The target is a DUF3892 domain-containing protein from the Rhizobium/Agrobacterium group, and the sequence shown may be just one domain of it.

Target sequence: MAYRVRVQTVMRRATDDVCSQITHLGGAGATHWKLPVEEVIRQIEAGEREFYVQRPIGDEVDLFVAVGPGKKKYLMTLADFDQPKTLLNLPSCFDS

Starting design, a 64-residue minibinder: GPPFTEEQLAELAEDPDAYAFVMRQYDMAVEVNGGEPSPDDKRILRRNVRRILARQRRRRAAAQ

In silico complex, binder last:
């Protein structure tokens, strides 16, 4: 059974490629955490954790590993269409 | 074709957003691979479908 983790923040880089703009996810579960997107993808694919965003309306939307342009893996929700808007709308986390 | 059973496709179609997401992911995998999705892409697609259907089934059970 995979442990569920709430994602609350993202870290971004300056890029025209919206799908690759997010570099890290972050949150404040038992401790503050920040993970590269690649590590989050690894954990999802390994079945170690599930990640979700709680939207302002209160519902939970799960993150899925998605196939994207350039044979790259991305994180998206079912609420997204072609861009990771759910994650892009989260507050930024910064180096701590 | 998509690496899903007819039963999975029918169940996905009950949620148009889920069906659209899965089919866009399949189309993207075909596009980036220039043909049939790679074994890795198929694993991604199958995992996504399993997780989506499990969530749909849980929501239906909770609504009763």
């Amino acid at each position: 059974m995979a442990y569920r983790v709430r994602v609350q923040t993202v870290m971004r880089r300056a890029t025209d490629d919206v799908c690759s703009q997010i570099t890290h996810l972050g949150g404040a579960g038992a401790t503050h955490w920040k993970l590269p997107v690649e590590e989050v993808i690894r954990q999802i694919e390994a079945g170690e954790r599930e990640f979700y965003v709680q939207r302002p309306i209160g519902d939970e939307v799960d993150l899925f590993v998605a196939v994207g342009p350039g044979k790259k893996k991305y994180l998206m929700t079912l609420a997204d269409f072609d861009q990771p808007k759910t994650l892009l709308n989260l507050p930024s986390c910064f180096d701590s | 074709g998509p690496p899903f059973t007819e039963e999975q496709l029918a169940e996905l179609a009950e949620d148009p957003d889920a069906y659209a997401f899965v089919m866009r992911q399949y189309d993207m995998a075909v596009e980036v691979n220039g043909g049939e999705p790679s074994p890795d892409d198929k694993r991604i697609l199958r995992r996504n479908v399993r997780r989506i259907l499990a969530r749909q089934r849980r929501r239906r059970a909770a609504a009763q």

The site centres on the target's strand residues Phe64 to Pro69 and continues through Gly70 to Lys71 and Lys73. Met76, Leu78 and Phe81 add hydrophobic surface, while Glu45, Glu50 and Asp62 supply negative charge. The binder meets the site with its second and third helices.

All structures here are computed, and each outcome reflects how a prediction model rates the interface, with nothing measured. Every step alters the baseline, the best binder so far.

## Step 1: Position 25

Problem: Gln25, in helix 2, rests against target Ala66 and hydrogen-bonds to the Val67 backbone. What follows from changing glutamine 25 to asparagine?

Solution: The modelled interface improves, and Asn25 joins the baseline. It keeps both contacts and also packs against target Val67, while binder Val32 reaches target Pro69. The shorter amide may let the helix sit closer.

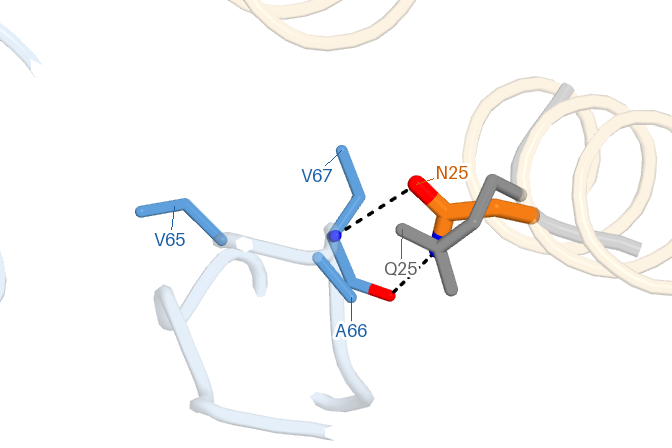
Glutamine 25 (gray) to asparagine (orange), with target Val65, Ala66 and Val67 (blue). Only one of the repeated predictions is pictured each time, with dashes for its possible hydrogen bonds; some don't hold up in repeat predictions, and the text doesn't count them.

## Step 2: Position 54

Problem: Ala54, in helix 3, has no consistent target partner. Does changing alanine 54 to arginine matter?

Solution: The ranking hardly moves, so the baseline stays. Arg54 forms a salt bridge with target Glu50, which perhaps only repays the cost of shedding water.

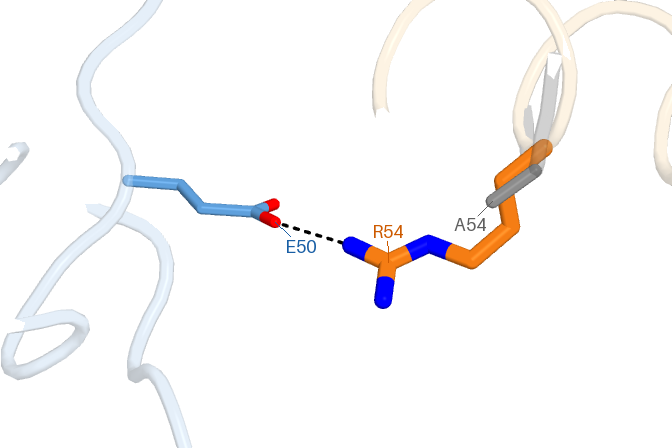
Alanine 54 to arginine, with target Glu50.

## Step 3: Positions 28 and 47

Problem: Met28 lies across target Val67, Gly68 and Pro69, and Arg47 hydrogen-bonds to the target backbone at Ile44 and Glu45. What if we change methionine 28 to isoleucine and arginine 47 to glutamate?

Solution: The pair ranks far worse. Ile28 touches only Gly68, and Glu47 finds no lasting partner. Shorter reach, an acid near Glu45, or both could be responsible.

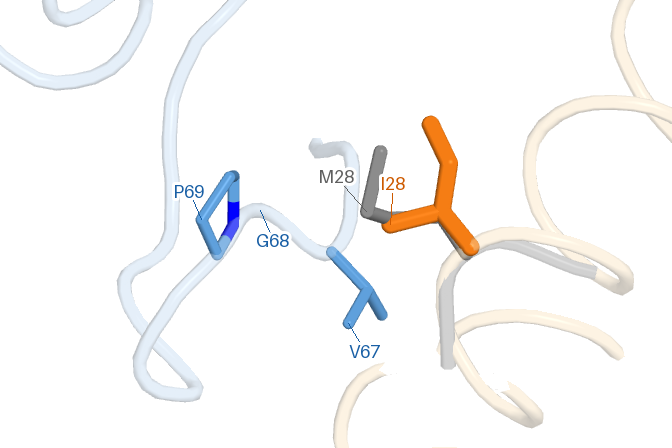
Methionine 28 to isoleucine, with target Val67, Gly68 and Pro69.

## Step 4: Position 55

Problem: Arg55 pairs with target Asp62 and bonds to the Glu60 backbone, but sits near the target's positive Arg4. How does arginine 55 to histidine fare?

Solution: It gives a poorer predicted binder. His55 holds no stable contact, probably because it is shorter and mostly uncharged.

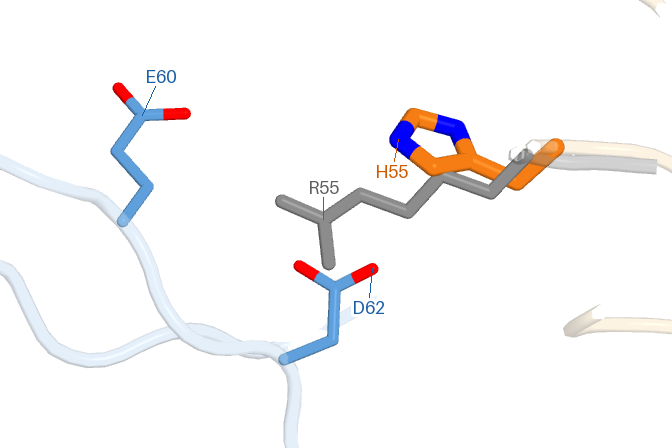
Arginine 55 to histidine, with target Glu60 and Asp62.

## Step 5: Position 32

Problem: Val32 leans on target Pro69 and Lys71. What does valine 32 to alanine do?

Solution: The modelled interface deteriorates sharply. Ala32 merely grazes this turn, and binder Asn25 and Met28 lose some packing too. A lone methyl group seems too small to brace the helix.

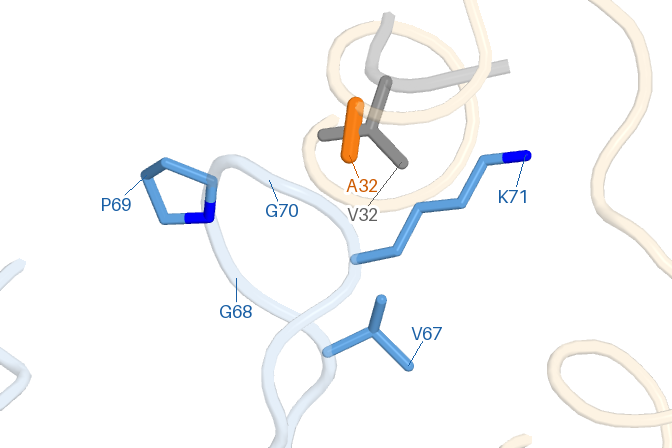
Valine 32 to alanine, with target Val67 through Lys71.

## Step 6: Position 32

Problem: With Val32 still against target Pro69 and Lys71, what about valine 32 to asparagine?

Solution: This substitution is predicted to be advantageous and is carried forward. Asn32 hydrogen-bonds to the target backbone at Gly68 and Gly70 while still touching Lys71, so the turn's accessible backbone apparently suits an amide. Elsewhere, some packing on target Val67 goes, and binder Asp40 gains a salt bridge with target Lys73.

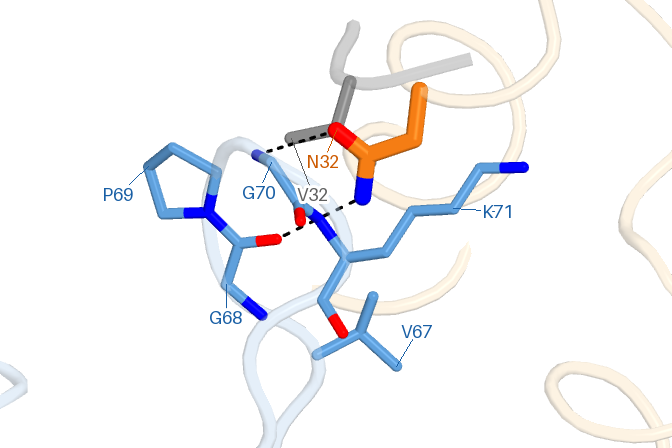
Valine 32 to asparagine, with target Val67 through Lys71.

## Step 7: Positions 21 and 55

Problem: Phe21 nestles among target Phe64, Ala66, Met76 and Leu78, and Arg55 pairs with target Asp62. What happens on changing phenylalanine 21 to leucine and arginine 55 to glutamine?

Solution: By the model, binding becomes much less likely. Leu21 retains only Met76 and Leu78. Gln55 touches target Val61 and Leu78 and bonds to the Asp62 backbone, without a salt bridge. Losing either the ring or the charge could explain the drop.

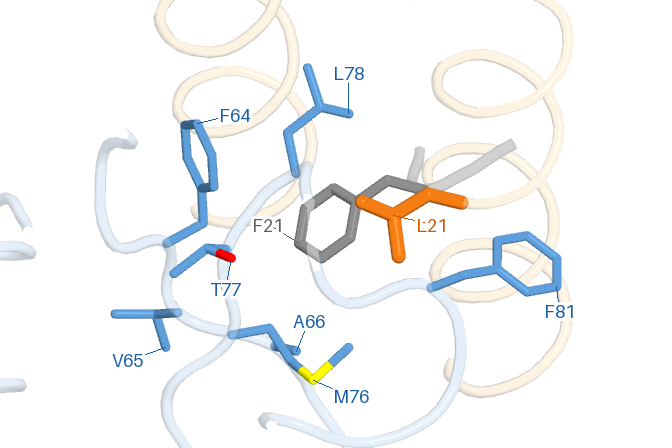
Phenylalanine 21 to leucine, with target residues including Phe64, Ala66, Met76 and Leu78.

## Step 8: Position 28

Problem: Met28 covers target Val67, Gly68 and Pro69. How does methionine 28 to valine compare?

Solution: It ranks worse. Val28 touches the same residues, so the contacts do not explain why, though valine's weak preference for helices may contribute.

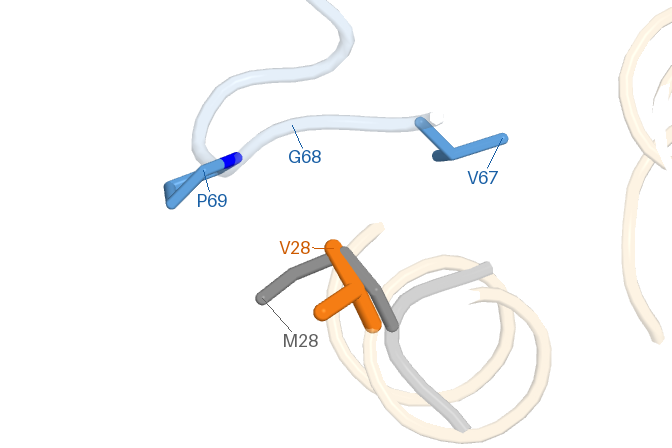
Methionine 28 to valine, with target Val67, Gly68 and Pro69.

## Step 9: Positions 51 and 55

Problem: Arg51 engages target Glu50, Phe64 and the Leu63 backbone, while Arg55 pairs with target Asp62. What comes of arginine 51 to aspartate with arginine 55 to lysine?

Solution: The pair is predicted to be tolerated, leaving the baseline unchanged. Asp51 only brushes Phe64, but Lys55 packs there and bridges to both Glu50 and Asp62, plausibly compensating.

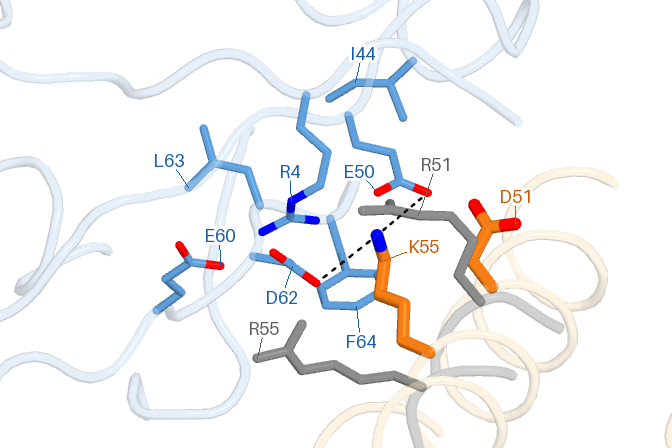
Arginine 55 to lysine and arginine 51 to aspartate, with target residues including Glu50, Asp62 and Phe64.

## Step 10: Position 29

Problem: Ala29 just skims target Val67. What is the effect of alanine 29 to arginine?

Solution: The substitution is predicted to be damaging. Arg29 packs against target Val67 and pairs with Glu45, but approaches the positive Lys73. Binder Arg24, Asn25 and Asn33 lose contacts, suggesting that its bulk displaces helix 2.

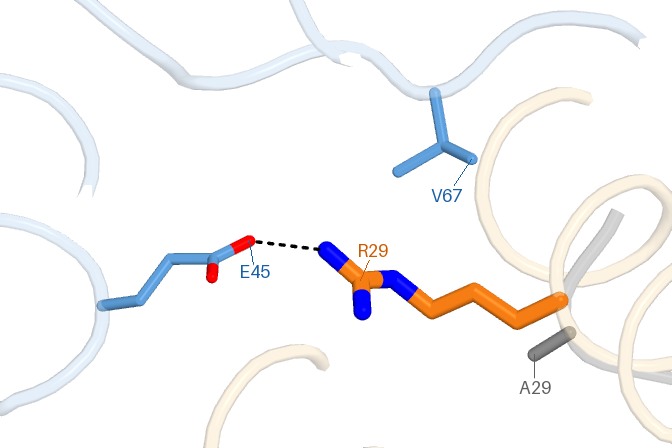
Alanine 29 to arginine, with target Glu45 and Val67 and the old binder overlaid on the new pose.

## Step 11: Position 31

Problem: Glu31 makes no sustained contact with the target. What should we expect from glutamate 31 to alanine?

Solution: Predicted binding is about the same, and the baseline stands. Ala31 also stays clear of the target, which probably explains the indifference.

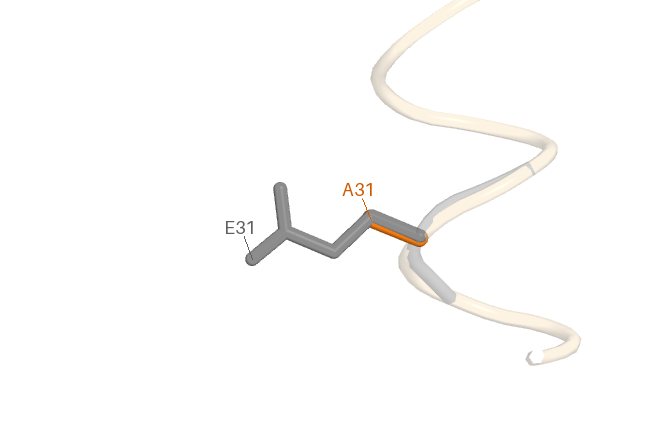
Glutamate 31 to alanine, with no target residue near enough to draw.

## Step 12: Position 32

Problem: Asn32 bonds to the target backbone at Gly68 and Gly70 and touches Lys71. Where does asparagine 32 to serine rank?

Solution: It ranks far worse. Ser32 keeps Gly68 and Lys71 but misses Gly70, and binder Asp40 loses its salt bridge. A short hydroxyl side chain apparently cannot span the turn.

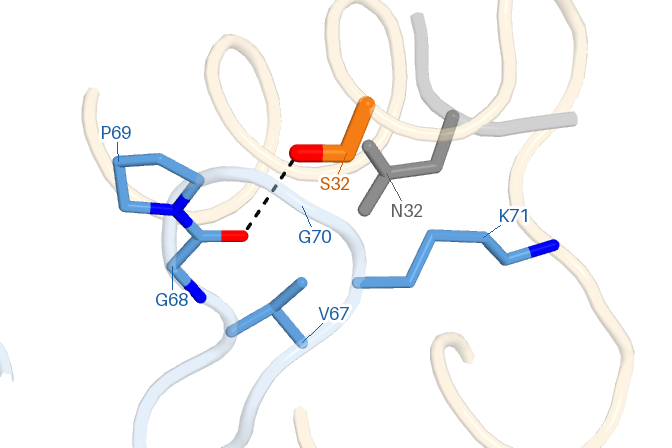
Asparagine 32 to serine, with target Val67 through Lys71.

## Step 13: Positions 25 and 41

Problem: Asn25 touches target Ala66 and bonds to the backbone of Val67, a residue that binder Asp41 scarcely reaches. What about asparagine 25 to aspartate with aspartate 41 to tyrosine?

Solution: This is a far poorer predicted binder. The model cannot place it reliably, so no contacts can be read. Aspartate lacks the amide's hydrogen-bond donor and tyrosine adds bulk, but either explanation is conjecture.

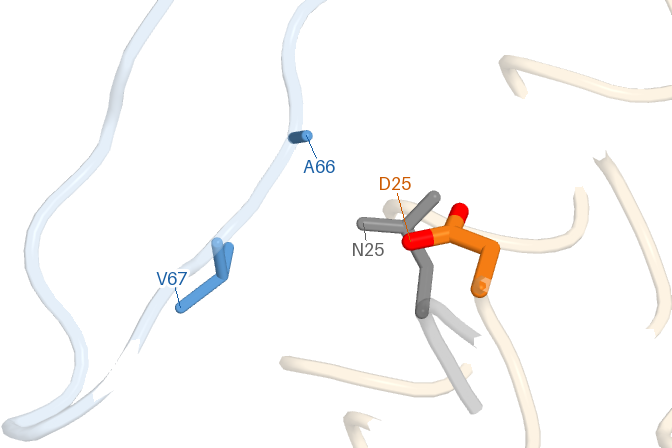
Asparagine 25 to aspartate, with target Ala66 and Val67.

## Step 14: Position 29

Problem: Ala29 remains in glancing contact with target Val67. How does alanine 29 to leucine turn out?

Solution: It is predicted to be very damaging. Leu29 packs against Val67, but binder Phe21, Asp40 and Ile44 each lose contact elsewhere. Since arginine also hurt, size is the likely difficulty.

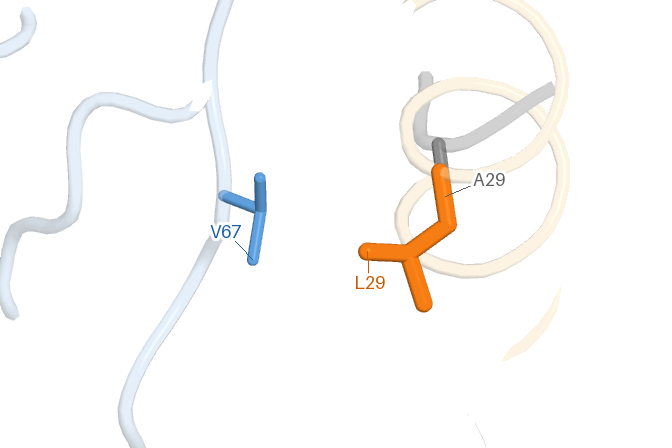
Alanine 29 to leucine, with target Val67.

## Step 15: Positions 41 and 54

Problem: Asp41 hardly meets target Val67, and Ala54 has no regular partner. What results from aspartate 41 to glutamate with alanine 54 to arginine?

Solution: The design ranks better and becomes the baseline. Glu41 packs against target Val67, Arg54 pairs with target Glu50, and binder Asn32 gains target Pro69. Arg54 alone was neutral on an earlier baseline, hinting that glutamate's extra reach matters, though the two may act together.

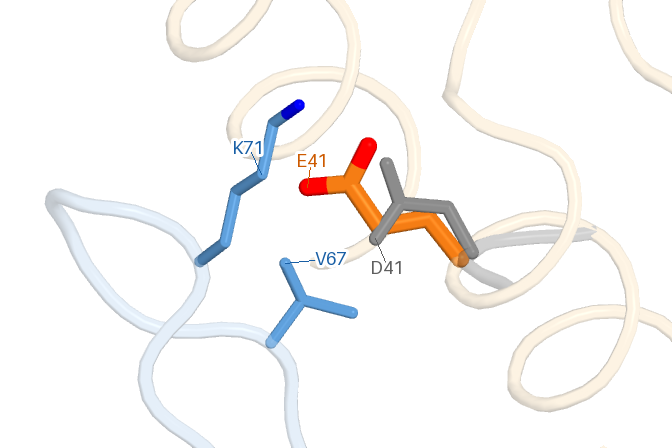
Aspartate 41 to glutamate, with target Val67 and Lys71.

## Step 16: Position 32

Problem: Asn32 now packs along target Pro69 to Lys71 while bonding to Gly68 and Gly70. What does asparagine 32 to threonine bring?

Solution: The model finds binding far less likely. Thr32 makes only faint contact and neither hydrogen bond. As with serine, the hydroxyl seems unable to match the amide's reach.

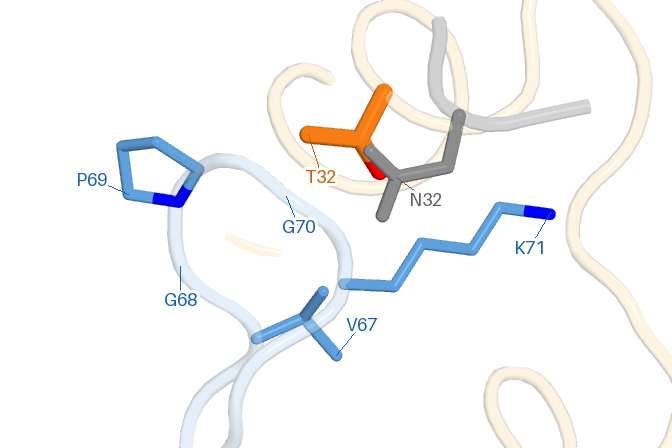
Asparagine 32 to threonine, with target Val67 through Lys71.

## Step 17: Position 44

Problem: Binder Ile44 sits against target Val65, Val67 and Lys73. What if we change isoleucine 44 to lysine?

Solution: The modelled interface deteriorates greatly. Lys44 leaves the valines to pair with target Glu45, close to the positive Lys73. The salt bridge probably cannot repay the lost hydrophobic packing.

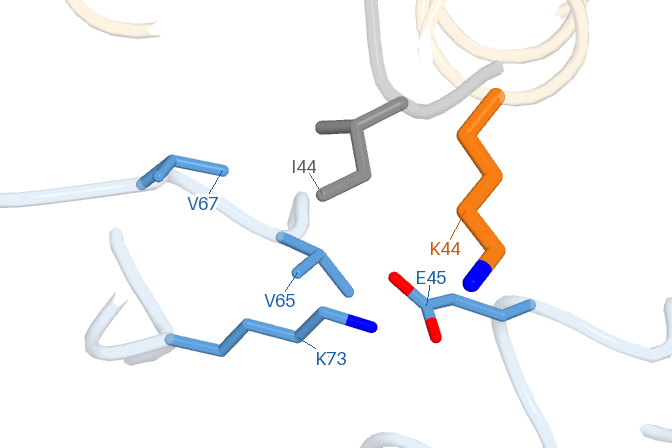
Isoleucine 44 to lysine, with target Glu45, Val65, Val67 and Lys73.

## Step 18: Positions 25 and 48

Problem: Asn25 and Asn48 bond to the target backbone at Val67 and Val65 and touch Ala66 and Phe64, respectively. How do asparagine 25 to phenylalanine and asparagine 48 to leucine fare?

Solution: Together they rank far worse. Phe25 meets target Ala66 and Met76, and Leu48 keeps Phe64, but both backbone bonds vanish and binder Phe21 loses packing. The strand likely needs polar partners, though neither substitution is isolated.

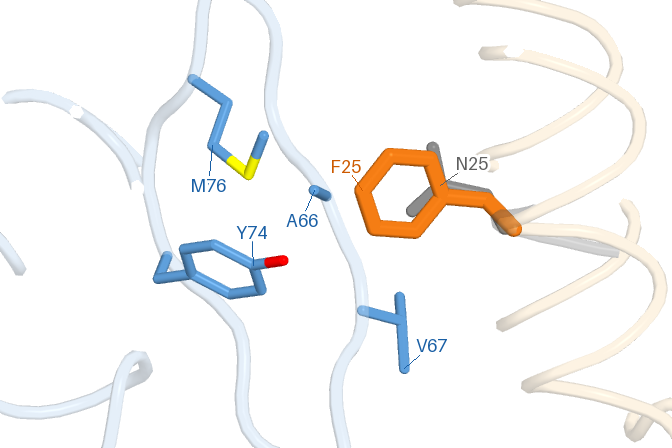
Asparagine 25 to phenylalanine, with target Ala66, Val67, Tyr74 and Met76.

## Step 19: Positions 21 and 24

Problem: Phe21 contacts target Phe64, Ala66, Met76 and Leu78, while Arg24 lies against target Phe81 and bonds to its backbone. What follows from phenylalanine 21 to methionine with arginine 24 to leucine?

Solution: A much poorer predicted binder results. Met21 trades Phe64 and Ala66 for Phe81, and Leu24 touches Phe81 without the hydrogen bond. Either loss may matter.

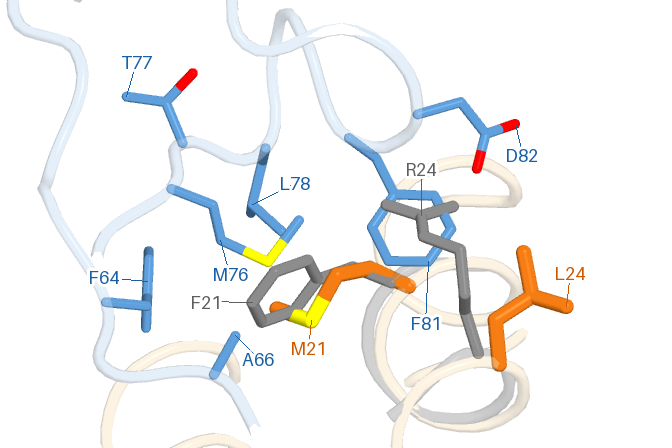
Phenylalanine 21 to methionine and arginine 24 to leucine, with target residues including Phe64, Met76, Leu78 and Phe81.

## What the target wants

The best design is the baseline from step 15, combining glutamine 25 to asparagine, valine 32 to asparagine, aspartate 41 to glutamate and alanine 54 to arginine. It ranks far better than the start, and its interface is confidently predicted.

Final sequence: GPPFTEEQLAELAEDPDAYAFVMRNYDMAVENNGGEPSPDEKRILRRNVRRILRRQRRRRAAAQ

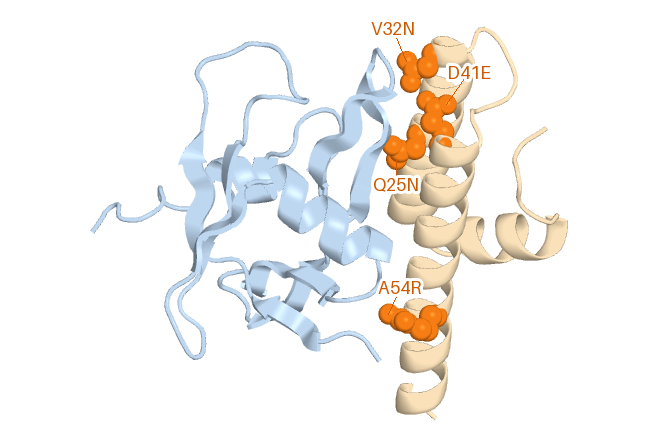
The final complex, with the target pale blue, the binder pale orange and side chains that differ from the start as orange spheres.

The predictions favor a binder that offers short amides to the target's backbone, most clearly Asn25 and Asn32, with Asn48 making a similar bond. Around them they favor hydrophobic packing from Met28, Ile44 and probably the aromatic Phe21, while position 29 stays small. Glu41 is favored in combination with Arg54. Position 55 appears to need a long, positive side chain facing target Asp62. Binder Arg24 and Arg47 add backbone bonds, although they, like Phe21 and Asn48, are changed only in pairs.

The predictions disfavor bulk at 29, short branched side chains at 28, alanine, serine or threonine at 32, lysine at 44 and histidine at 55. An added salt bridge alone is no assurance of better predicted binding, especially when it disturbs existing packing.